# Reading a minibinder's interface with nucleoside 2-deoxyribosyltransferase

Our target is nucleoside 2-deoxyribosyltransferase from Hypocreales.

Target sequence: MSASIVLAPERPAPDSGSRKAIFLAGTTSPTGEPDWRLTLTDALSNFPITIYNPKRNDWDAIWKEDFSDDRWAEQVQWELEMQDKADIVVVFLHGVSPAPISLLELGLCVKSGRAIVCALEGYTKRGNVEAVCRRYGAKLVSLEKDLIDAVIERLSQL

Starting binder: DLAREVRAHLERAGGDPDDAFMRLIIVAYKRDPEQARRIRSPDDLVDYLRENGLTELADRLARIFQ

Folding the sequences together gives this model.
């Protein structure tokens, strides 16, 4: 049994069964450290889950970020649909960038109880993230290792 | 009591192989994360139960994976 990785813009197979799904929202900017999405995916690799990873290798900064560009529109529509399907939305926030789209995604999912947030100490808006998490009962951790444990604990509850 | 917990999880899984595997790998993870990461196949999980003296439950789990 092993985790299935669905990388944007691919769609999960229609017969994915009853597997729980996890969406990986959060920081995409280089941090100088290993890619947190790969670290989390490796840590969960022996779980029979589906992981929706939006960070594709063929993203191009030349794309217009509006609906005049079908490539961008496909990516954003994929992101919204997979977030809606996911049982867990992981939001990872590193201090290298403000990550405004990640904060938007947190706001979309936090009230449904699906968010698990890792906001590292250096993230500038950590205080606001904490206030949102306290208000809506979302799990908030400060270390990447604690994020792994929080995800596994949430899976035990589903 | 491990046996009681495993039996309850097998009952809740209702014969679904993925659900049974996920429920029991989490049990293993909570007991010993290092050992749990080495459980990568259905056979590994069945062996884990046998190594913990749960032969009947291991046999039940093996039938779910058939």
């Amino acid at each position: 049994m092993s985790a299935s990785i669905v990388l944007a813009p691919e769609r999960p197979a229609p017969d994915s069964g009853s597997r729980k799904a996890i969406f990986l929202a959060g920081t995409t900017s280089p941090t100088g450290e290993p890619d947190w999405r790969l670290t989390l995916t490796d840590a969960l690799s022996n779980f029979p889950i589906t992981i929706y990873n939006p960070k594709r290798n063929d993203w191009d900064a030349i794309w217009k970020e509006d609906f005049s560009d079908d490539r961008w529109a496909e990516q954003v529509q994929w992101e919204l649909e997979m977030q809606d399907k996911a049982d867990i939305v992981v939001v990872f926030l590193h201090g290298v960038s403000p990550a405004p789209i990640s904060l938007l995604e947190l706001g979309l999912c936090v009230k449904s109880g699906r968010a698990i947030v890792c906001a590292l100490e250096g993230y500038t808006k950590r205080g606001n993230v904490e206030a949102v998490c306290r208000r809506y009962g979302a799990k908030l951790v400060s270390l990447e290792k604690d994020l792994i444990d929080a995800v596994i604990e949430r899976l035990s509850q589903l | 009591d491990l046996a009681r917990e495993v039996r309850a999880h097998l009952e809740r899984a209702g014969g679904d192989p993925d659900d049974a595997f996920m429920r029991l790998i989490i049990v293993a993870y909570k007991r010993d994360p290092e050992q749990a990461r080495r459980i990568r196949s259905p056979d590994d999980l069945v062996d884990y139960l046998r190594e913990n003296g749960l032969t009947e439950l291991a046999d039940r789990l093996a039938r779910i994976f058939q």

Every structure and every change in binding here is a computational prediction, unconfirmed by measurement.

## D18E and F21M

Applied to the starting binder, D18E with F21M is predicted to favor binding. Both sit in the binder's second helix. The longer E18 keeps the salt bridge to target R19 and trades packing on target P48 for M1. Flexible M21 covers target M1 and P48, as the aromatic ring did. We cannot divide the credit, but this pair becomes our working design.

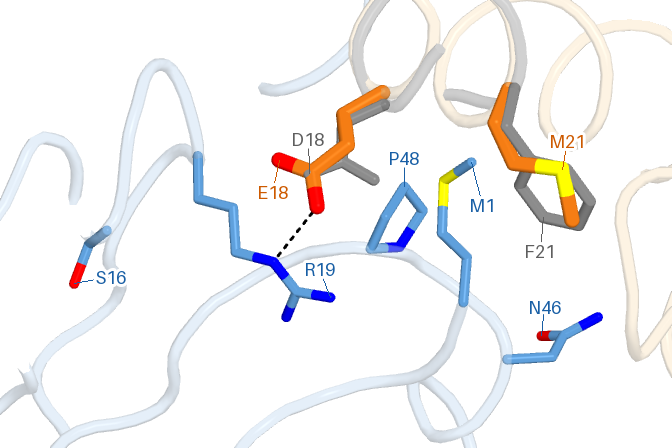
D18E and F21M near target M1, R19 and P48, with old side chains gray, new ones orange and target residues blue. Dashes in these pictures mark polar contacts in a single prediction; the discussion ignores those that don't recur across predictions.

## E18G and Y29W

The expected effect of E18G with Y29W on affinity is strongly detrimental. Glycine gives up the salt bridge to target R19 and may loosen the helix. Tryptophan still lies against target I152, but lacks the tyrosine hydroxyl and loses the hydrogen bond to target D149. Either loss could matter.

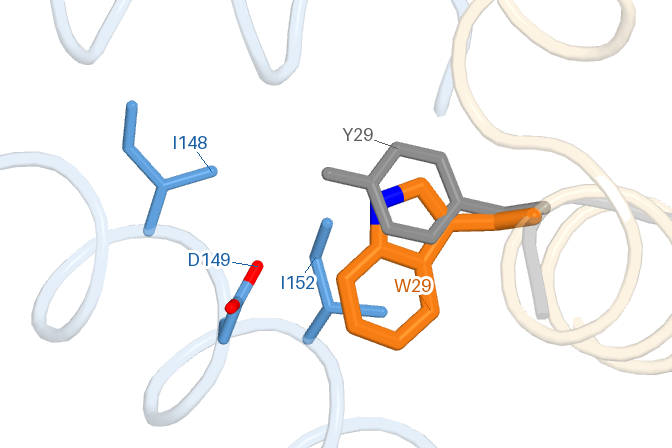
Y29W beside target I148, D149 and I152.

## R12K and I25T

With R12K and I25T, the modelled binder holds the target far less tightly. R12, in the first helix, had bonded to the backbone of target Q157, while I25 lay against target N46 and F47. The variant has no reliable placement, so we can only suspect that small, polar threonine suits that aromatic neighbor poorly.

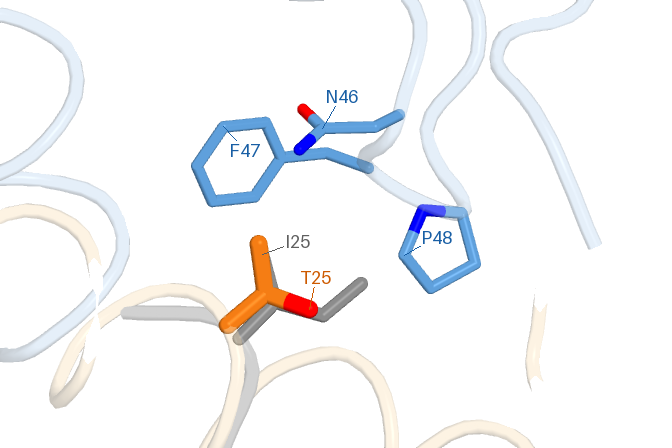
I25T near target N46, F47 and P48.

## E18R and I25V

The binder bearing E18R and I25V is predicted to stick far worse than the working design. Again, no convincing complex emerges. Arginine would bring a positive charge toward target R19, and valine would shorten the reach toward target F47.

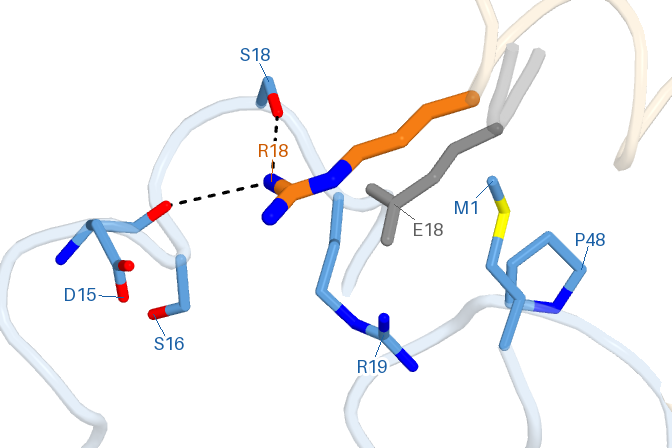
E18R near target M1, R19 and P48.

## I26V and P42R

Applied to the working design, I26V with P42R strongly disfavors predicted binding. In the second helix, V26 keeps target I152 and S156 but lets go of F47 and L155. In the fourth, P42 had grazed target M1, and arginine finds no lasting partner. We cannot yet tell which substitution is costly.

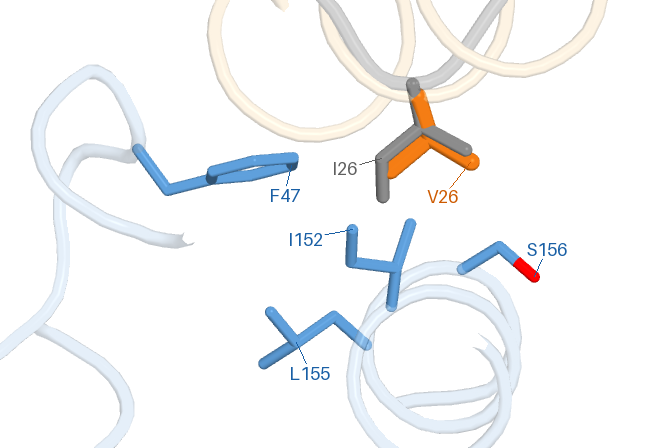
I26V among target F47, I152, L155 and S156.

## M21K and I25H

For M21K with I25H, the computed effect on affinity is severely detrimental. The old side chains covered target M1, P48, N46 and F47, and the variant cannot be placed with confidence. Putting charged and polar groups on this largely greasy surface is a plausible cause.

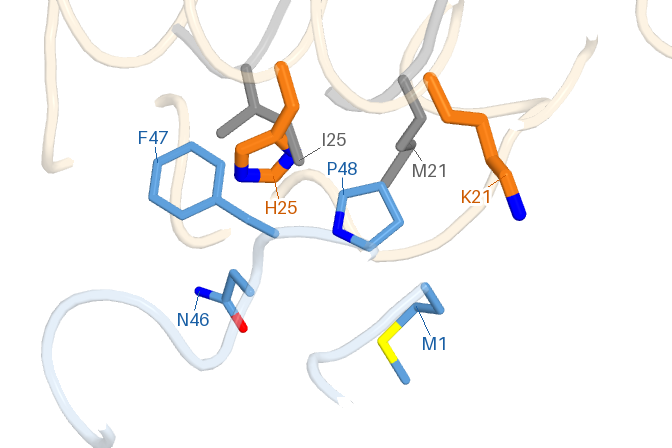
I25H and M21K near target M1, N46, F47 and P48.

## D16T and A36L

With D16T and A36L, the binder appears in the model to bind much less tightly. The binder's loop loses its hydrogen bond from D16 to target S18. In the third helix, L36 reaches target F47, but the backbone bond that A36 made to target N46 disappears. So does the bridge from binder E18 to target R19. Apparently, added grease does not repay these losses.

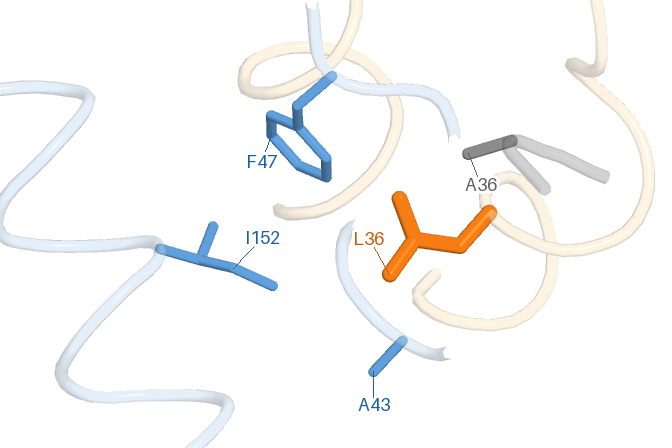
A36L near target A43, F47 and I152.

## I26V and R40T

The binder bearing I26V and R40T is expected to stick better than the working design. This time V26 retains target F47 alongside I152 and S156, and binder M22 gains target I49. In the loop, T40 gives up arginine's hydrogen bond to target S45 and only brushes target M1 and N46.

These contacts do not clearly explain the gain, but notice that valine is tolerated here, which casts suspicion on P42R earlier. We carry I26V and R40T forward.

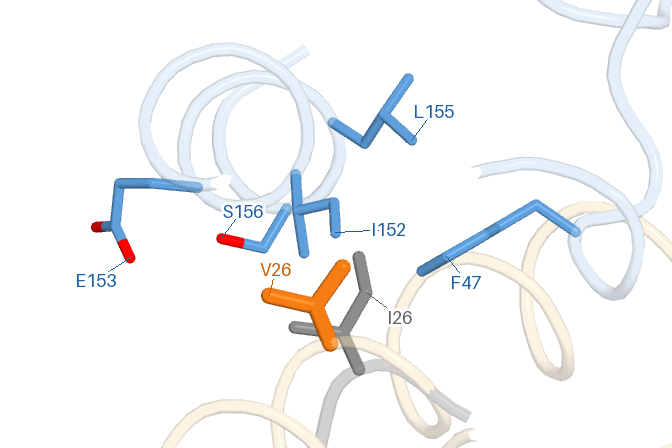
I26V beside target F47, I152, L155 and S156.

## I25L

On its own, I25L is predicted to favor binding. Leucine keeps target F47 and picks up N46, which isoleucine no longer touched in the working design, although binder V26 slips off F47. The size is unchanged, so the benefit may come from branching farther from the backbone, which also suits a helix. L25 joins the working design.

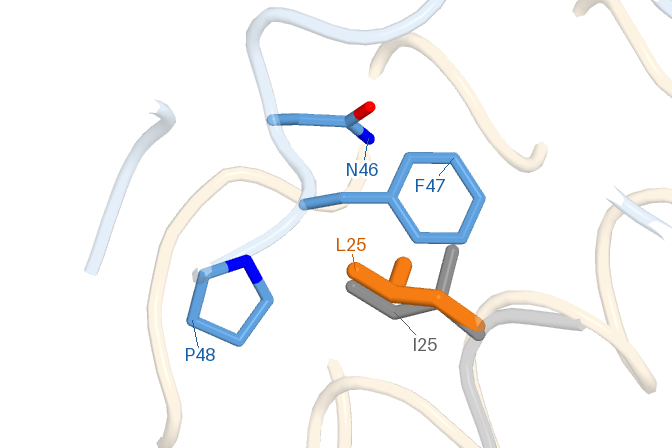
I25L beside target N46, F47 and P48.

## R12E and R37A

The predicted effect of R12E with R37A is a large loss of affinity. R12 now bonds to the backbone of target L158, the end of the chain, and glutamate cannot donate that hydrogen bond. Binder R23 loses L158 too. Since R37 only skimmed target D42 and N46, the charge reversal is the likelier culprit.

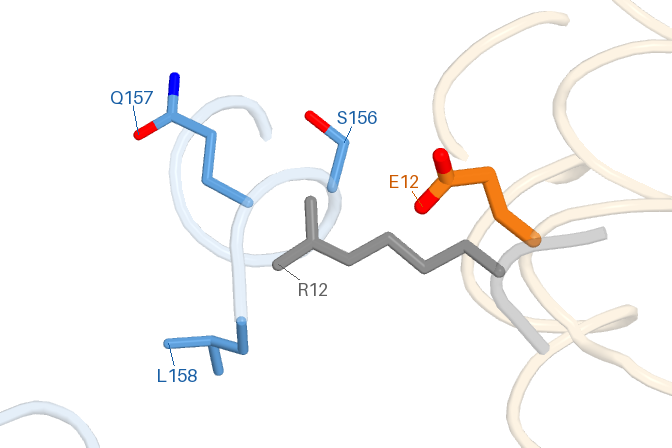
R12E near target S156, Q157 and L158.

## R23L and I39L

With R23L and I39L, the modelled binder holds less tightly. In the second helix, leucine merely rests on target S156, where arginine bonded to the backbone of S156 and L158. In the binder's loop, L39 preserves the backbone bond to target N46. That points toward the missing arginine, though packing by binder E18 and F65 also recedes.

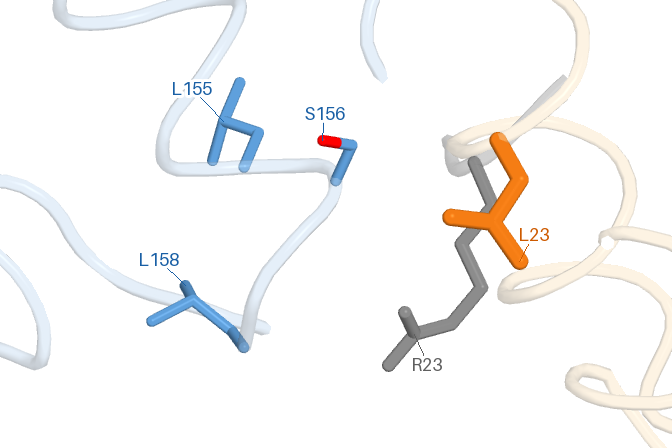
R23L near target L155, S156 and L158.

## E18D and L25E

The binder bearing E18D and L25E is computed to stick worse than the working design. D18 keeps the bridge to target R19 but loses target M1. E25 sets a charge against target F47 and leaves N46. Binder A36 and I39 also lose their backbone bonds to N46, suggesting a disturbance beyond the substituted residues.

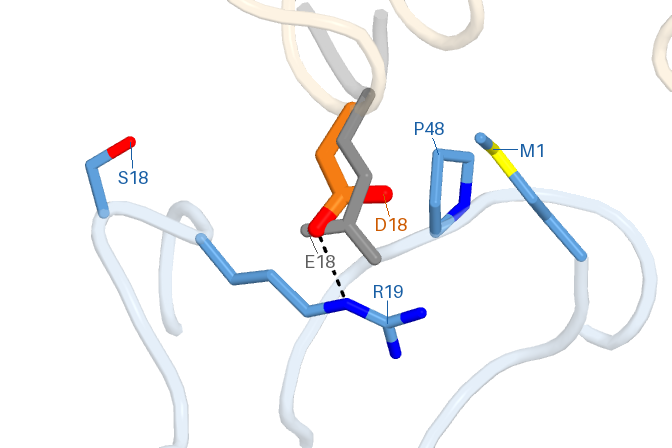
E18D near target M1, R19 and P48.

## K30E and R37I

Applied to the working design, K30E with R37I is expected to disfavor binding sharply. K30, in the second helix, formed a salt bridge with target E153, and glutamate now offers a like charge. Position 37 stays marginal, close to target N46, so the broken bridge is our more natural explanation.

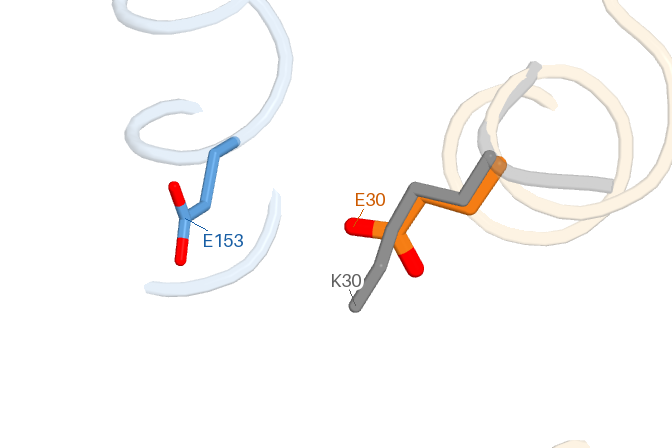
K30E beside target E153.

## P42E

The modelled effect of P42E alone is strongly detrimental. Glutamate touches target M1 just as proline did, so that contact explains little. Elsewhere, binder F65 loses target M1, binder M22 loses target I49, and binder R12 loses target L158. Perhaps proline's rigidity holds the binder in shape, which would also fit P42R.

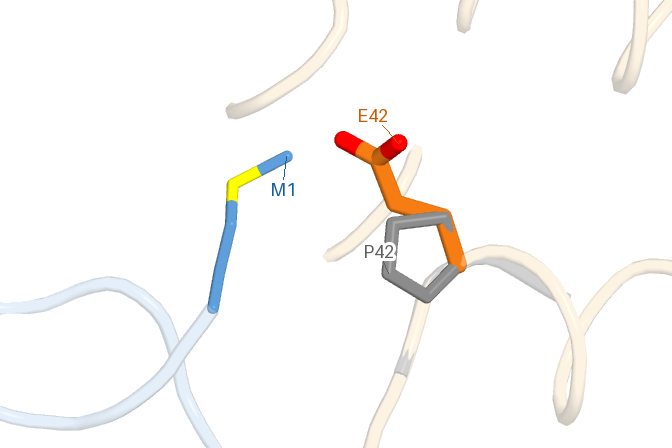
P42E beside target M1.

## E18D and M22L

With E18D and M22L, predicted binding is far weaker. The shorter acid keeps its bridge to target R19 but no longer packs against R19 or target M1. L22 holds target K20, P48 and L155 yet misses I49. Both charge and greasiness survive, so reach may be what is lacking.

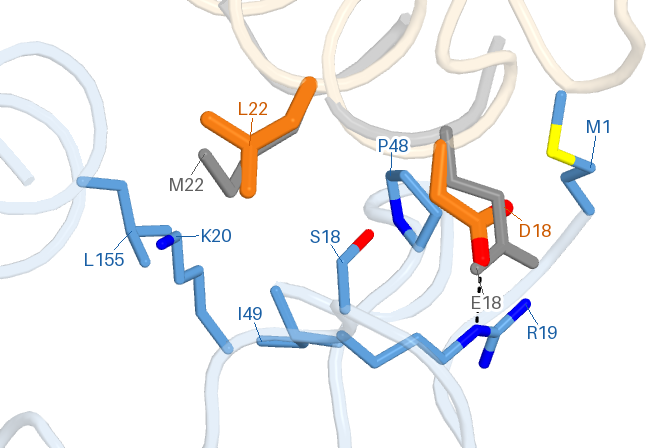
M22L and E18D among target M1, R19, K20, P48, I49 and L155.

## Y29E and K30S

The binder bearing Y29E and K30S is predicted to stick far worse than the working design, and has no dependable placement. Y29 had bonded to target D149 and covered target I152, while K30 paired with target E153. The variant would present an acid to an acidic patch while removing a compensating positive charge.

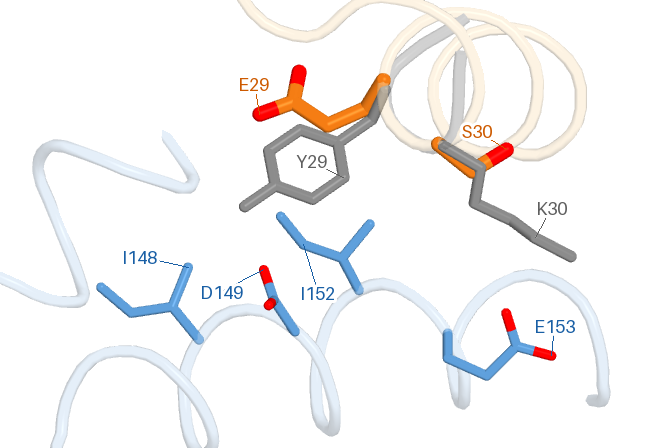
Y29E and K30S laid onto the earlier design's pose, near target D149, I152 and E153.

## V26N

By itself, V26N strongly disfavors computed binding. Asparagine gains a hydrogen bond to the backbone of target I152 but stops packing against that residue. Binder R12 and R23 also release target L158. We infer that a new hydrogen bond is a poor exchange for nonpolar contact here.

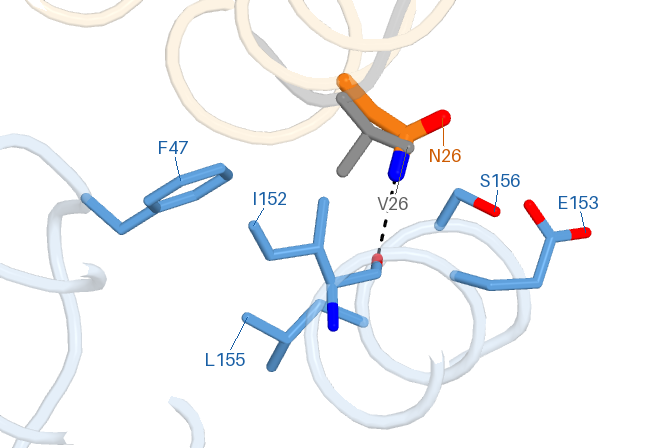
V26N near target F47, I152 and S156.

## D1S and M21K

For D1S with M21K, the expected effect on affinity is heavily detrimental. The binder's first residue makes no lasting contact either way. K21 keeps target M1 but loses P48, and binder E18 loses packing on target M1 and R19. As with the earlier M21K variant, a charge seems ill suited to this spot.

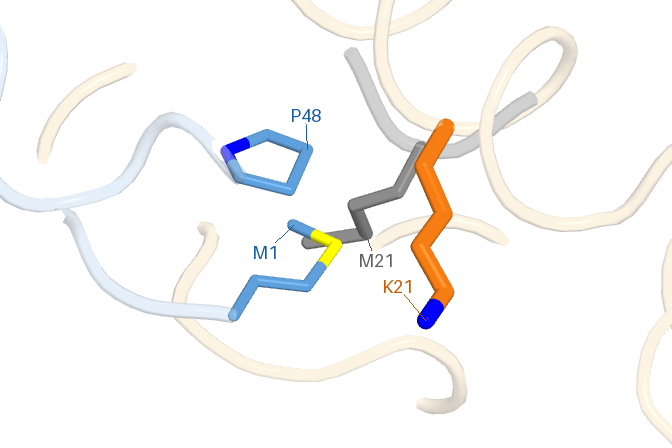
M21K beside target M1 and P48.

## What this target wants from a binder

The best design carries D18E, F21M, I25L, I26V and R40T. It is predicted to bind far better than the start, with a confidently modelled interface.

Final binder: DLAREVRAHLERAGGDPEDAMMRLLVVAYKRDPEQARRITSPDDLVDYLRENGLTELADRLARIFQ

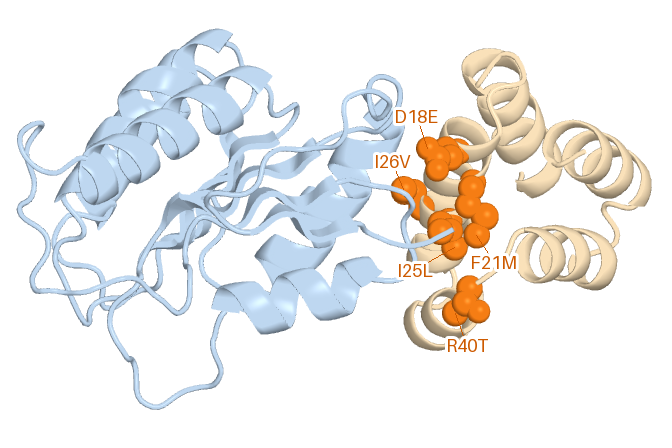
The whole final complex, target pale blue and binder pale orange, with side chains that differ from the start as orange spheres.

The predictions favor a nonpolar face on the binder's second helix: M21 on target M1 and P48, M22 reaching target I49 and L155, L25 on target F47, and V26 on target I152.

Around that face, they favor matched polar partners. Binder E18 pairs with target R19, binder Y29 with target D149, and binder K30 with target E153. The binder's arginines at 12 and 23 hold the backbone at the target's tail. The backbone of binder A36 and I39 engages target N46, and proline is preferred at binder position 42.

What they disfavor is polar side chains on the greasy face, reversed charges around it, and replacing that proline with a charged residue. Hold most firmly to the lessons of I25L, V26N and P42E, because only those substitutions are tried alone.